# Fitting a nanobody to the GIY-YIG domain of UvrC

How does a binder grip a surface where greasy side chains sit among charged ones? That is the problem posed by the GIY-YIG domain of UvrABC system protein C from Christiangramia forsetii. The site spans helices and a strand, mixing hydrophobic residues with lysines and a glutamate that are costly to pull out of water.

Target sequence: NSPGVYQYFDKNGKILYVGKAKNLKKRVTSYFNKNHDSHRIGVMVKKICEIKHIVVASETDALLLENNLIKKHQPRFNV

Starting nanobody: QGQLVESGGGLVQPGGSLRLSCADAGDNFILYVAAWYRQAPGKERELVARILPGGVASYADFVKGRFTISRDNAKSTLYLQMNSLKPEDTAMYYCARRSIIRLPGDRPTYWGQGTRVTVSA

Computed backbone of the complex, before any changes:
Amino acid sequence: NSPGVYQYFDKNGKILYVGKAKNLKKRVTSYFNKNHDSHRIGVMVKKICEIKHIVVASETDALLLENNLIKKHQPRFNV
Amino acid sequence: QGQLVESGGGLVQPGGSLRLSCADAGDNFILYVAAWYRQAPGKERELVARILPGGVASYADFVKGRFTISRDNAKSTLYLQMNSLKPEDTAMYYCARRSIIRLPGDRPTYWGQGTRVTVSA
């Protein structure tokens, strides 16, 4: 229950998505338990093989790290 | 950490079928990649099938369409339907799971105790 940044990876280690969460388990579980309004998100969920989670000191730090990782990796499923 | 308990093994004739089950007594089964492995006497443990939390499965080449892995996340249960069994499928079958969440440090594979499958005339 700490602020953090998560990254979804496919079976080949390619990054799919970067996001923020205060509760990683709850956030990730919601991706797998619900039909998504977006076909795009449904495709992503089927590909998730691994998740990297980085705990940070604050929500501000999480936002900055998330932005930096999105800029660096340009993940396929981030807008 | 949960406990994995396999069941459904037994003795069956060539060409027969068995359905293995693996109950995960732990919480949050949906957060795991789950798999079946097998080990015949004198051989190394080998992957049979693997299934992602999203339901995408993959199989070892020797399966050749004979086995189907599935999972019921609501019941925290992993299954292996084995059809067209051959004597070379004789082995201990192990349920395994590994968290999809990579945290700094160790992410061990958790193993069940195994269920024995014997295929002989």

All structures and outcomes here are computed predictions, not laboratory measurements. Each mutant is made from the best design so far and compared with it. Numbering runs sequentially along each chain rather than by an antibody scheme, and CDR1 to CDR3 are the nanobody's binding loops.

## Isoleucine in place of Arg102

Problem: Suppose isoleucine replaces Arg102 in CDR3. Is that a predicted upgrade for binding?

Solution: No, more of a wash, so arginine stays. It forms a salt bridge with target Glu50 and a backbone hydrogen bond with target Ile51. The mutant cannot be placed reliably, so contacts do not explain the tie.

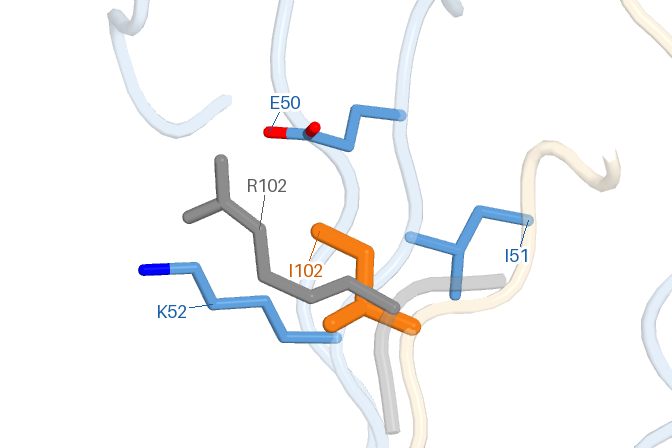
Isoleucine (orange) in place of Arg102 (gray), with target Glu50, Ile51 and Lys52 in blue. Each close-up shows one of several predicted models, with close polar atoms joined by dashes; some don't hold up in repeat predictions, and the text doesn't count them.

## Valine in place of Pro53

Problem: Is valine in place of Pro53 in CDR2 expected to raise or lower binding?

Solution: Lower it, most likely. Proline rests against target Phe32, while the mutant finds no convincing fit. Proline's rigid ring may help shape this loop.

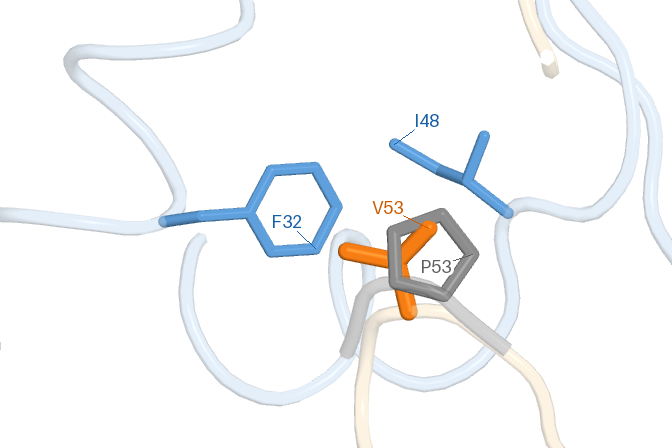
Valine in place of Pro53, with target Phe32 and Ile48.

## Tryptophan in place of Asn28, serine in place of Arg107

Problem: Do these mutations weaken the modelled interaction?

Solution: Yes, they weaken it. Asn28 in CDR1 only grazes target Lys25, whereas Arg107 in CDR3 forms a salt bridge with target Glu50. Losing that charge may hurt, but the mutant's placement is uncertain and neither mutation is tested alone.

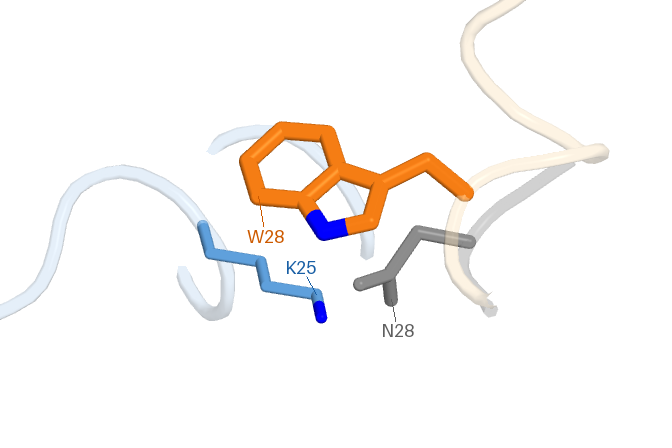
Tryptophan in place of Asn28, with target Lys25.

## Tyrosine in place of Leu52, valine in place of Arg102

Problem: Suppose both go in together. Is that a predicted upgrade?

Solution: Yes, a slight one, and both are carried forward. In CDR2, tyrosine meets target Cys49 as leucine does. Valine gives up the salt bridge but lies against target Glu50 and Lys52, keeping the backbone hydrogen bond to Ile51 and adding one to target His53. Elsewhere, binder Val56 and Ile100 loosen from target Lys46 and Cys49, respectively. Valine's preference for extended backbones may suit this strand, though the credit cannot be divided.

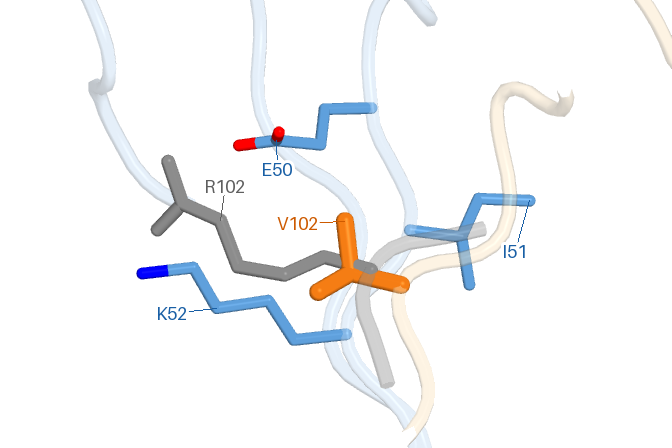
Valine in place of Arg102, with target Glu50, Ile51 and Lys52.

## Alanine in place of Ile100

Problem: Is alanine in place of Ile100 in CDR3 expected to raise or lower binding?

Solution: Neither, most likely, so isoleucine stays. Alanine loses the packing against target Phe32 and Ile51 but preserves the backbone hydrogen bond to Ile51. Among other shifts, binder Leu31 moves from target Lys25 and Val28 onto Phe32, perhaps compensating.

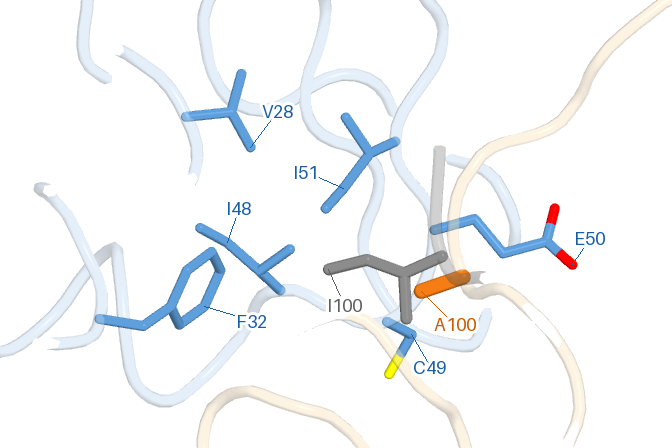
Alanine in place of Ile100, with target Val28, Phe32 and Ile48 through Ile51.

## Lysine in place of Val56

Problem: Does lysine in place of Val56 in CDR2 weaken the modelled interaction?

Solution: No, it is essentially unaffected, and lysine is not kept. Valine only brushes target Lys11 and Lys46, while lysine settles against target Cys49. Binder Ile100 trades target Phe32 for Ile48 and Cys49, with no apparent net gain.

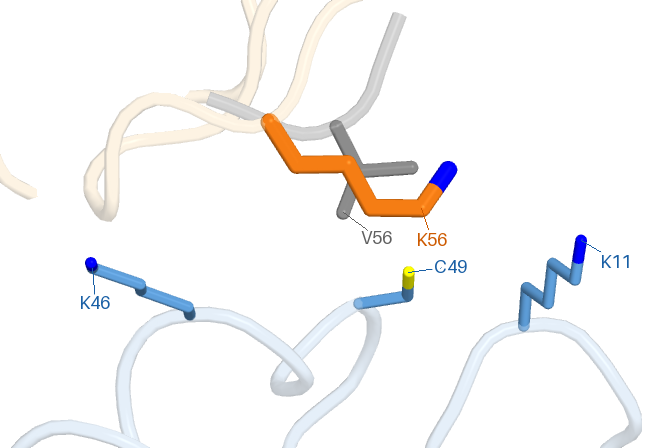
Lysine in place of Val56, with target Lys11, Lys46 and Cys49.

## Leucine in place of Val56

Problem: Suppose leucine replaces Val56. Is that a predicted upgrade?

Solution: Yes, an upgrade, and this becomes the best design so far. A glancing touch on target Lys11 turns into real packing, although binder Leu103 lets go of target His53. Leucine is longer than valine and, unlike lysine, uncharged, which may let it lie along the hydrocarbon stem of Lys11.

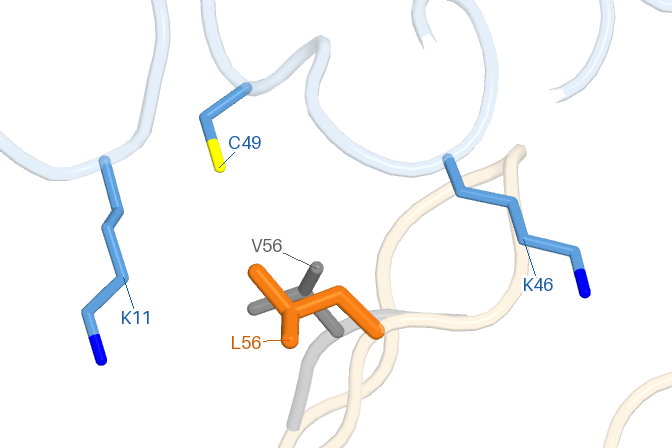
Leucine in place of Val56, with target Lys11, Lys46 and Cys49.

## Leucine in place of Tyr52, alanine in place of Leu56

Problem: Is this pair expected to raise or lower binding?

Solution: Lower it, and by a lot. Leu52 still meets target Cys49, but Ala56 loses target Lys11 and just skims Lys46. Binder Ile100 and Ile101 also stop packing against target Ile51, suggesting that shrinking both CDR2 side chains disturbs CDR3 too.

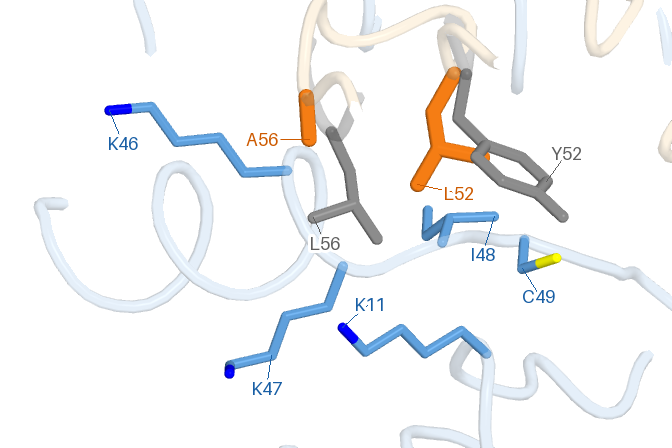
Leucine in place of Tyr52 and alanine in place of Leu56, with target Lys11 and Lys46 through Cys49.

## Glutamine in place of Leu56

Problem: Does this mutation weaken the modelled interaction?

Solution: Yes, it weakens it. Leucine's packing on target Lys11 gives way to faint contacts with Lys11, Lys46 and Cys49, and contacts along the target helix reshuffle. Glutamine has enough length, so its polar tip is the likelier drawback.

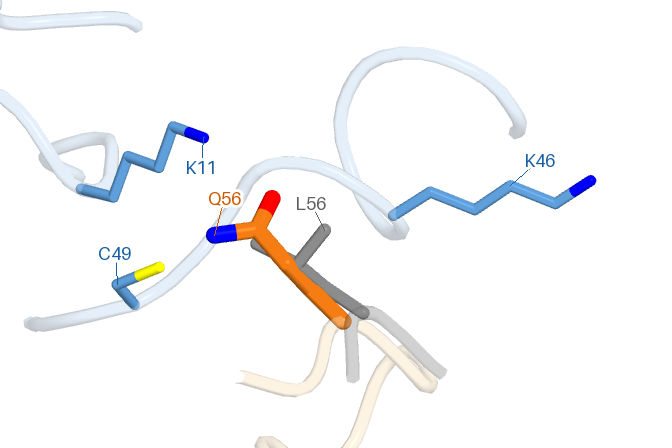
Glutamine in place of Leu56, with target Lys11, Lys46 and Cys49.

## Tyrosine in place of Ile30

Problem: Suppose tyrosine replaces Ile30 in CDR1. Is that a predicted upgrade?

Solution: No, a large downgrade. Isoleucine nestles against target Phe32, and the mutant has no dependable placement. The aromatic ring may be too bulky beside this helix.

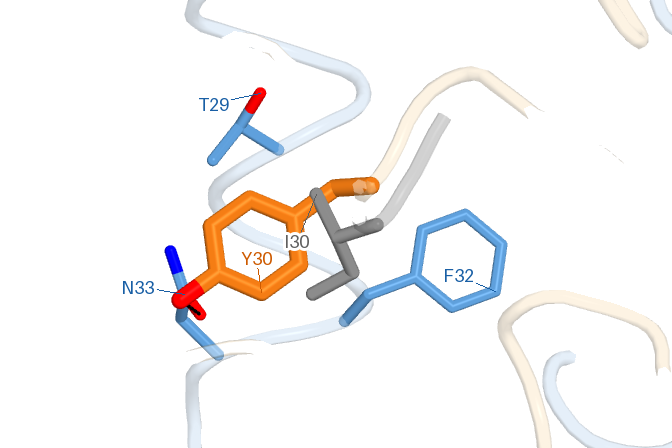
Tyrosine in place of Ile30, with target Thr29, Phe32 and Asn33.

## Tyrosine in place of both Pro53 and Val102

Problem: Are two tyrosines expected to raise or lower binding?

Solution: Lower it sharply. Pro53 contacts target Phe32, and Val102 follows the target strand from Glu50 to Lys52. Crowding at either spot is plausible, but the mutant's structure is too uncertain to tell.

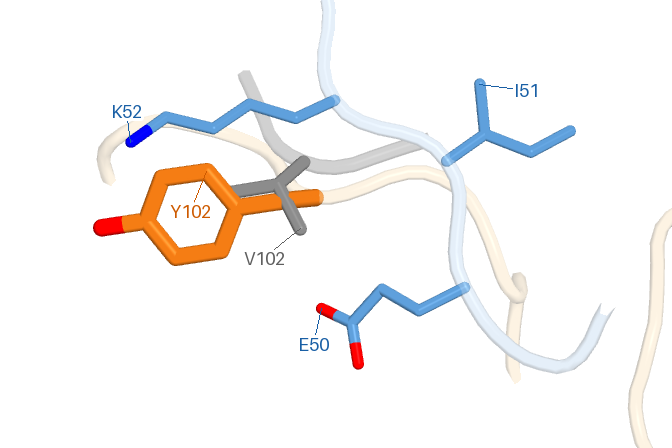
Tyrosine in place of Val102, with target Glu50, Ile51 and Lys52.

## Valine in place of Ile100

Problem: Does this mutation weaken the modelled interaction?

Solution: No, it is essentially unaffected, and isoleucine remains. Valine exchanges target Phe32 for Glu50, while retaining contact with Cys49 and Ile51 and the backbone hydrogen bond. That bond may matter more than side chain size.

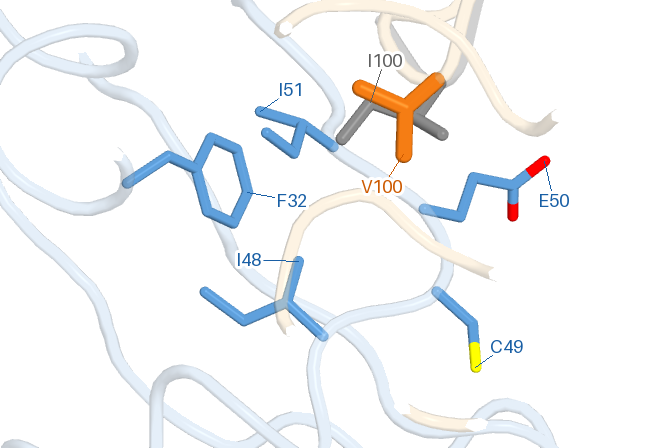
Valine in place of Ile100, with target Phe32 and Ile48 through Ile51.

## Valine in place of Tyr52, arginine in place of Val102

Problem: Suppose both are swapped in. Is that a predicted upgrade?

Solution: No, a steep downgrade. Tyr52 covers target Cys49, and Val102 touches target Glu50 and Lys52, but the mutant yields no trustworthy arrangement. Arginine fits at 102 in the starting design, so the trouble may lie with Val52 or the combination.

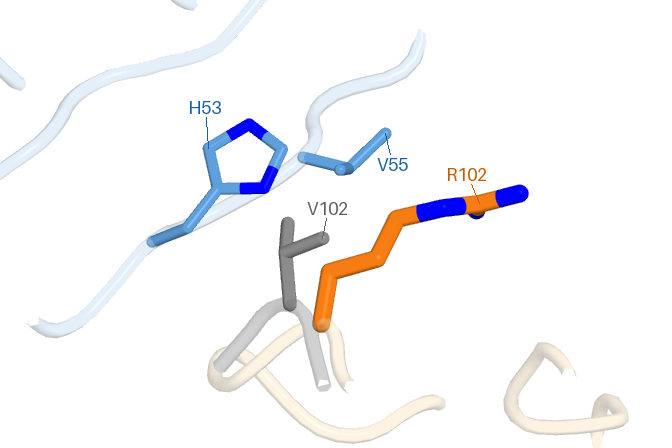
Arginine in place of Val102, with the old binder laid onto the new pose and target His53 and Val55 drawn.

## Methionine in place of Ile100

Problem: Is methionine here expected to raise or lower binding?

Solution: Neither, most likely, and it is not adopted. It drops target Cys49 but keeps Phe32, Ile51 and the backbone hydrogen bond. Nearby, binder Leu103 gains target His53 as binder Val102 releases target Lys52, perhaps an even trade.

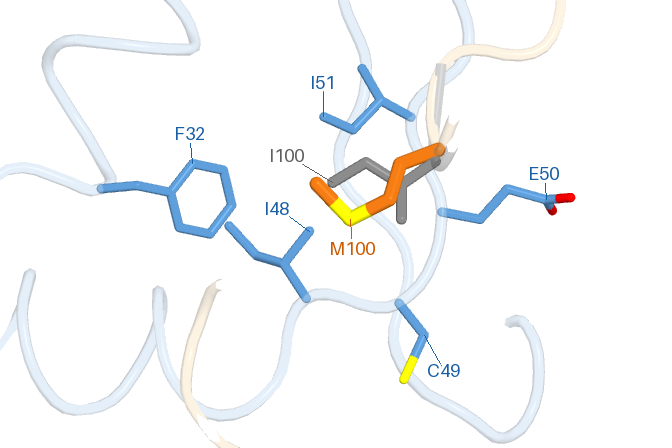
Methionine in place of Ile100, with target Phe32 and Ile48 through Ile51.

## Valine in place of Pro53, serine in place of Leu56

Problem: Do these mutations weaken the modelled interaction?

Solution: Yes, severely. They replace residues that lean on target Phe32 and Lys11, and no clear binding mode emerges. Val53 is unfavorable alone in the starting design, and a small, polar serine may add to the cost.

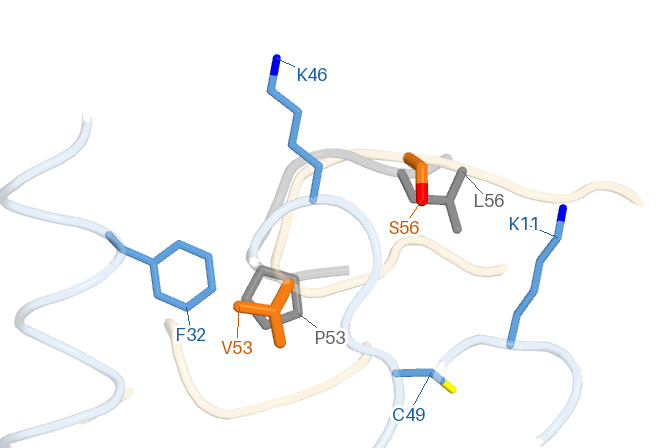
Valine in place of Pro53 and serine in place of Leu56, with target Lys11, Phe32, Lys46 and Cys49.

## Tryptophan in place of Pro53, aspartate in place of Leu56

Problem: Suppose CDR2 takes both mutations. Is that a predicted upgrade?

Solution: No, a major downgrade. The same contacts with target Phe32 and Lys11 are at stake, and the mutant's position is unresolved. Added bulk, added charge or lost rigidity could each contribute.

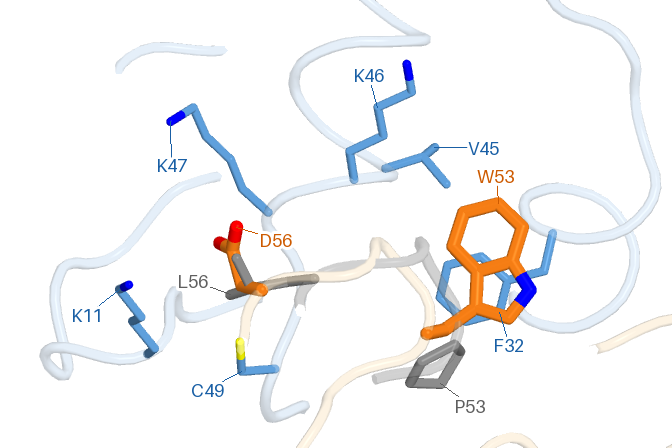
Tryptophan in place of Pro53 and aspartate in place of Leu56, with target residues including Lys11, Phe32 and Lys46.

## Aspartate in place of Leu56, valine in place of Arg107

Problem: Is this pair expected to raise or lower binding?

Solution: Lower it, most likely. Asp56 replaces packing on target Lys11 with a salt bridge, while Val107 loses the bridge to target Glu50 and makes no lasting contact. The new ion pair, even with some contacts gained elsewhere, apparently cannot repay the losses.

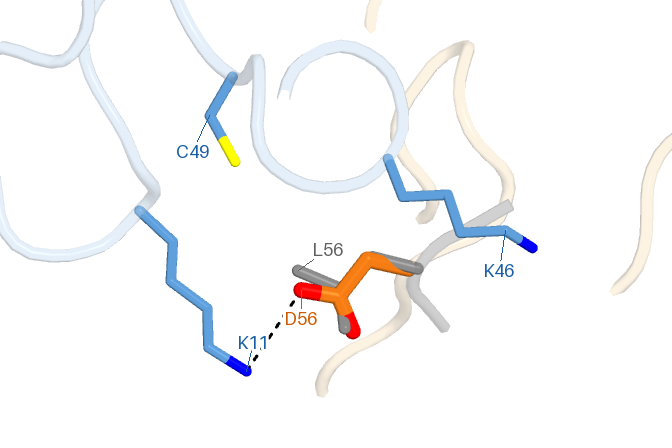
Aspartate in place of Leu56, with target Lys11, Lys46 and Cys49.

## Glycine in place of Asp106

Problem: Does glycine in place of Asp106 in CDR3 weaken the modelled interaction?

Solution: No, it is predicted to tighten, and glycine is kept. Neither residue touches the target consistently, so contacts do not explain the gain. Glycine may ease a turn in the loop, or remove a charge that competes for binder Arg107.

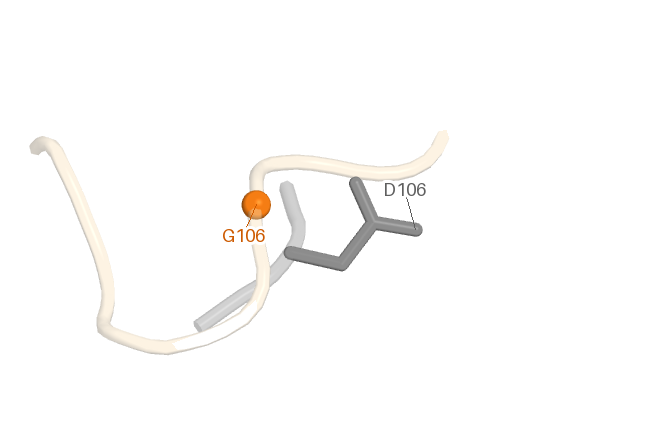
Glycine in place of Asp106, with no target residue close enough to draw.

## What this target wants

The best design overall has tyrosine in place of Leu52, leucine in place of Val56, valine in place of Arg102 and glycine in place of Asp106. It is predicted to bind far better than the start, with moderate confidence in the modelled interface.

Final nanobody: QGQLVESGGGLVQPGGSLRLSCADAGDNFILYVAAWYRQAPGKERELVARIYPGGLASYADFVKGRFTISRDNAKSTLYLQMNSLKPEDTAMYYCARRSIIVLPGGRPTYWGQGTRVTVSA

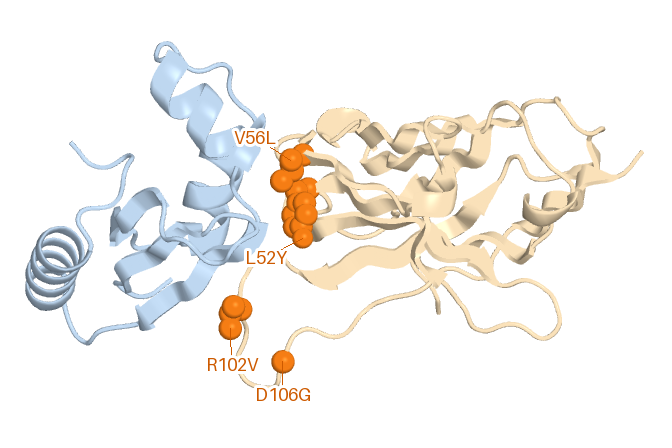
The final complex, with the target pale blue, the binder pale orange and side chains that differ from the start as orange spheres.

On the helical side, the predictions favor compact nonpolar residues: binder Ile30 and Pro53 against target Phe32, with binder Leu31 on target Lys25 and Val28. In CDR2, they favor leucine at 56 against target Lys11, alongside Tyr52 on target Cys49, although that tyrosine is never tested alone.

Along the strand, the favored design makes backbone hydrogen bonds from binder positions 100 and 102 to target Ile51. Position 100 accepts several nonpolar sizes, while binder Ile101 reaches target Leu24 and Ile51. Valine fits at 102, glycine is preferred to aspartate at 106, and binder Arg107 pairs with target Glu50.

The predictions argue against tyrosine at 30, glutamine at 56 and replacing Pro53. On the weaker evidence of paired mutations, they also discourage small or acidic residues at 56 and giving up Arg107.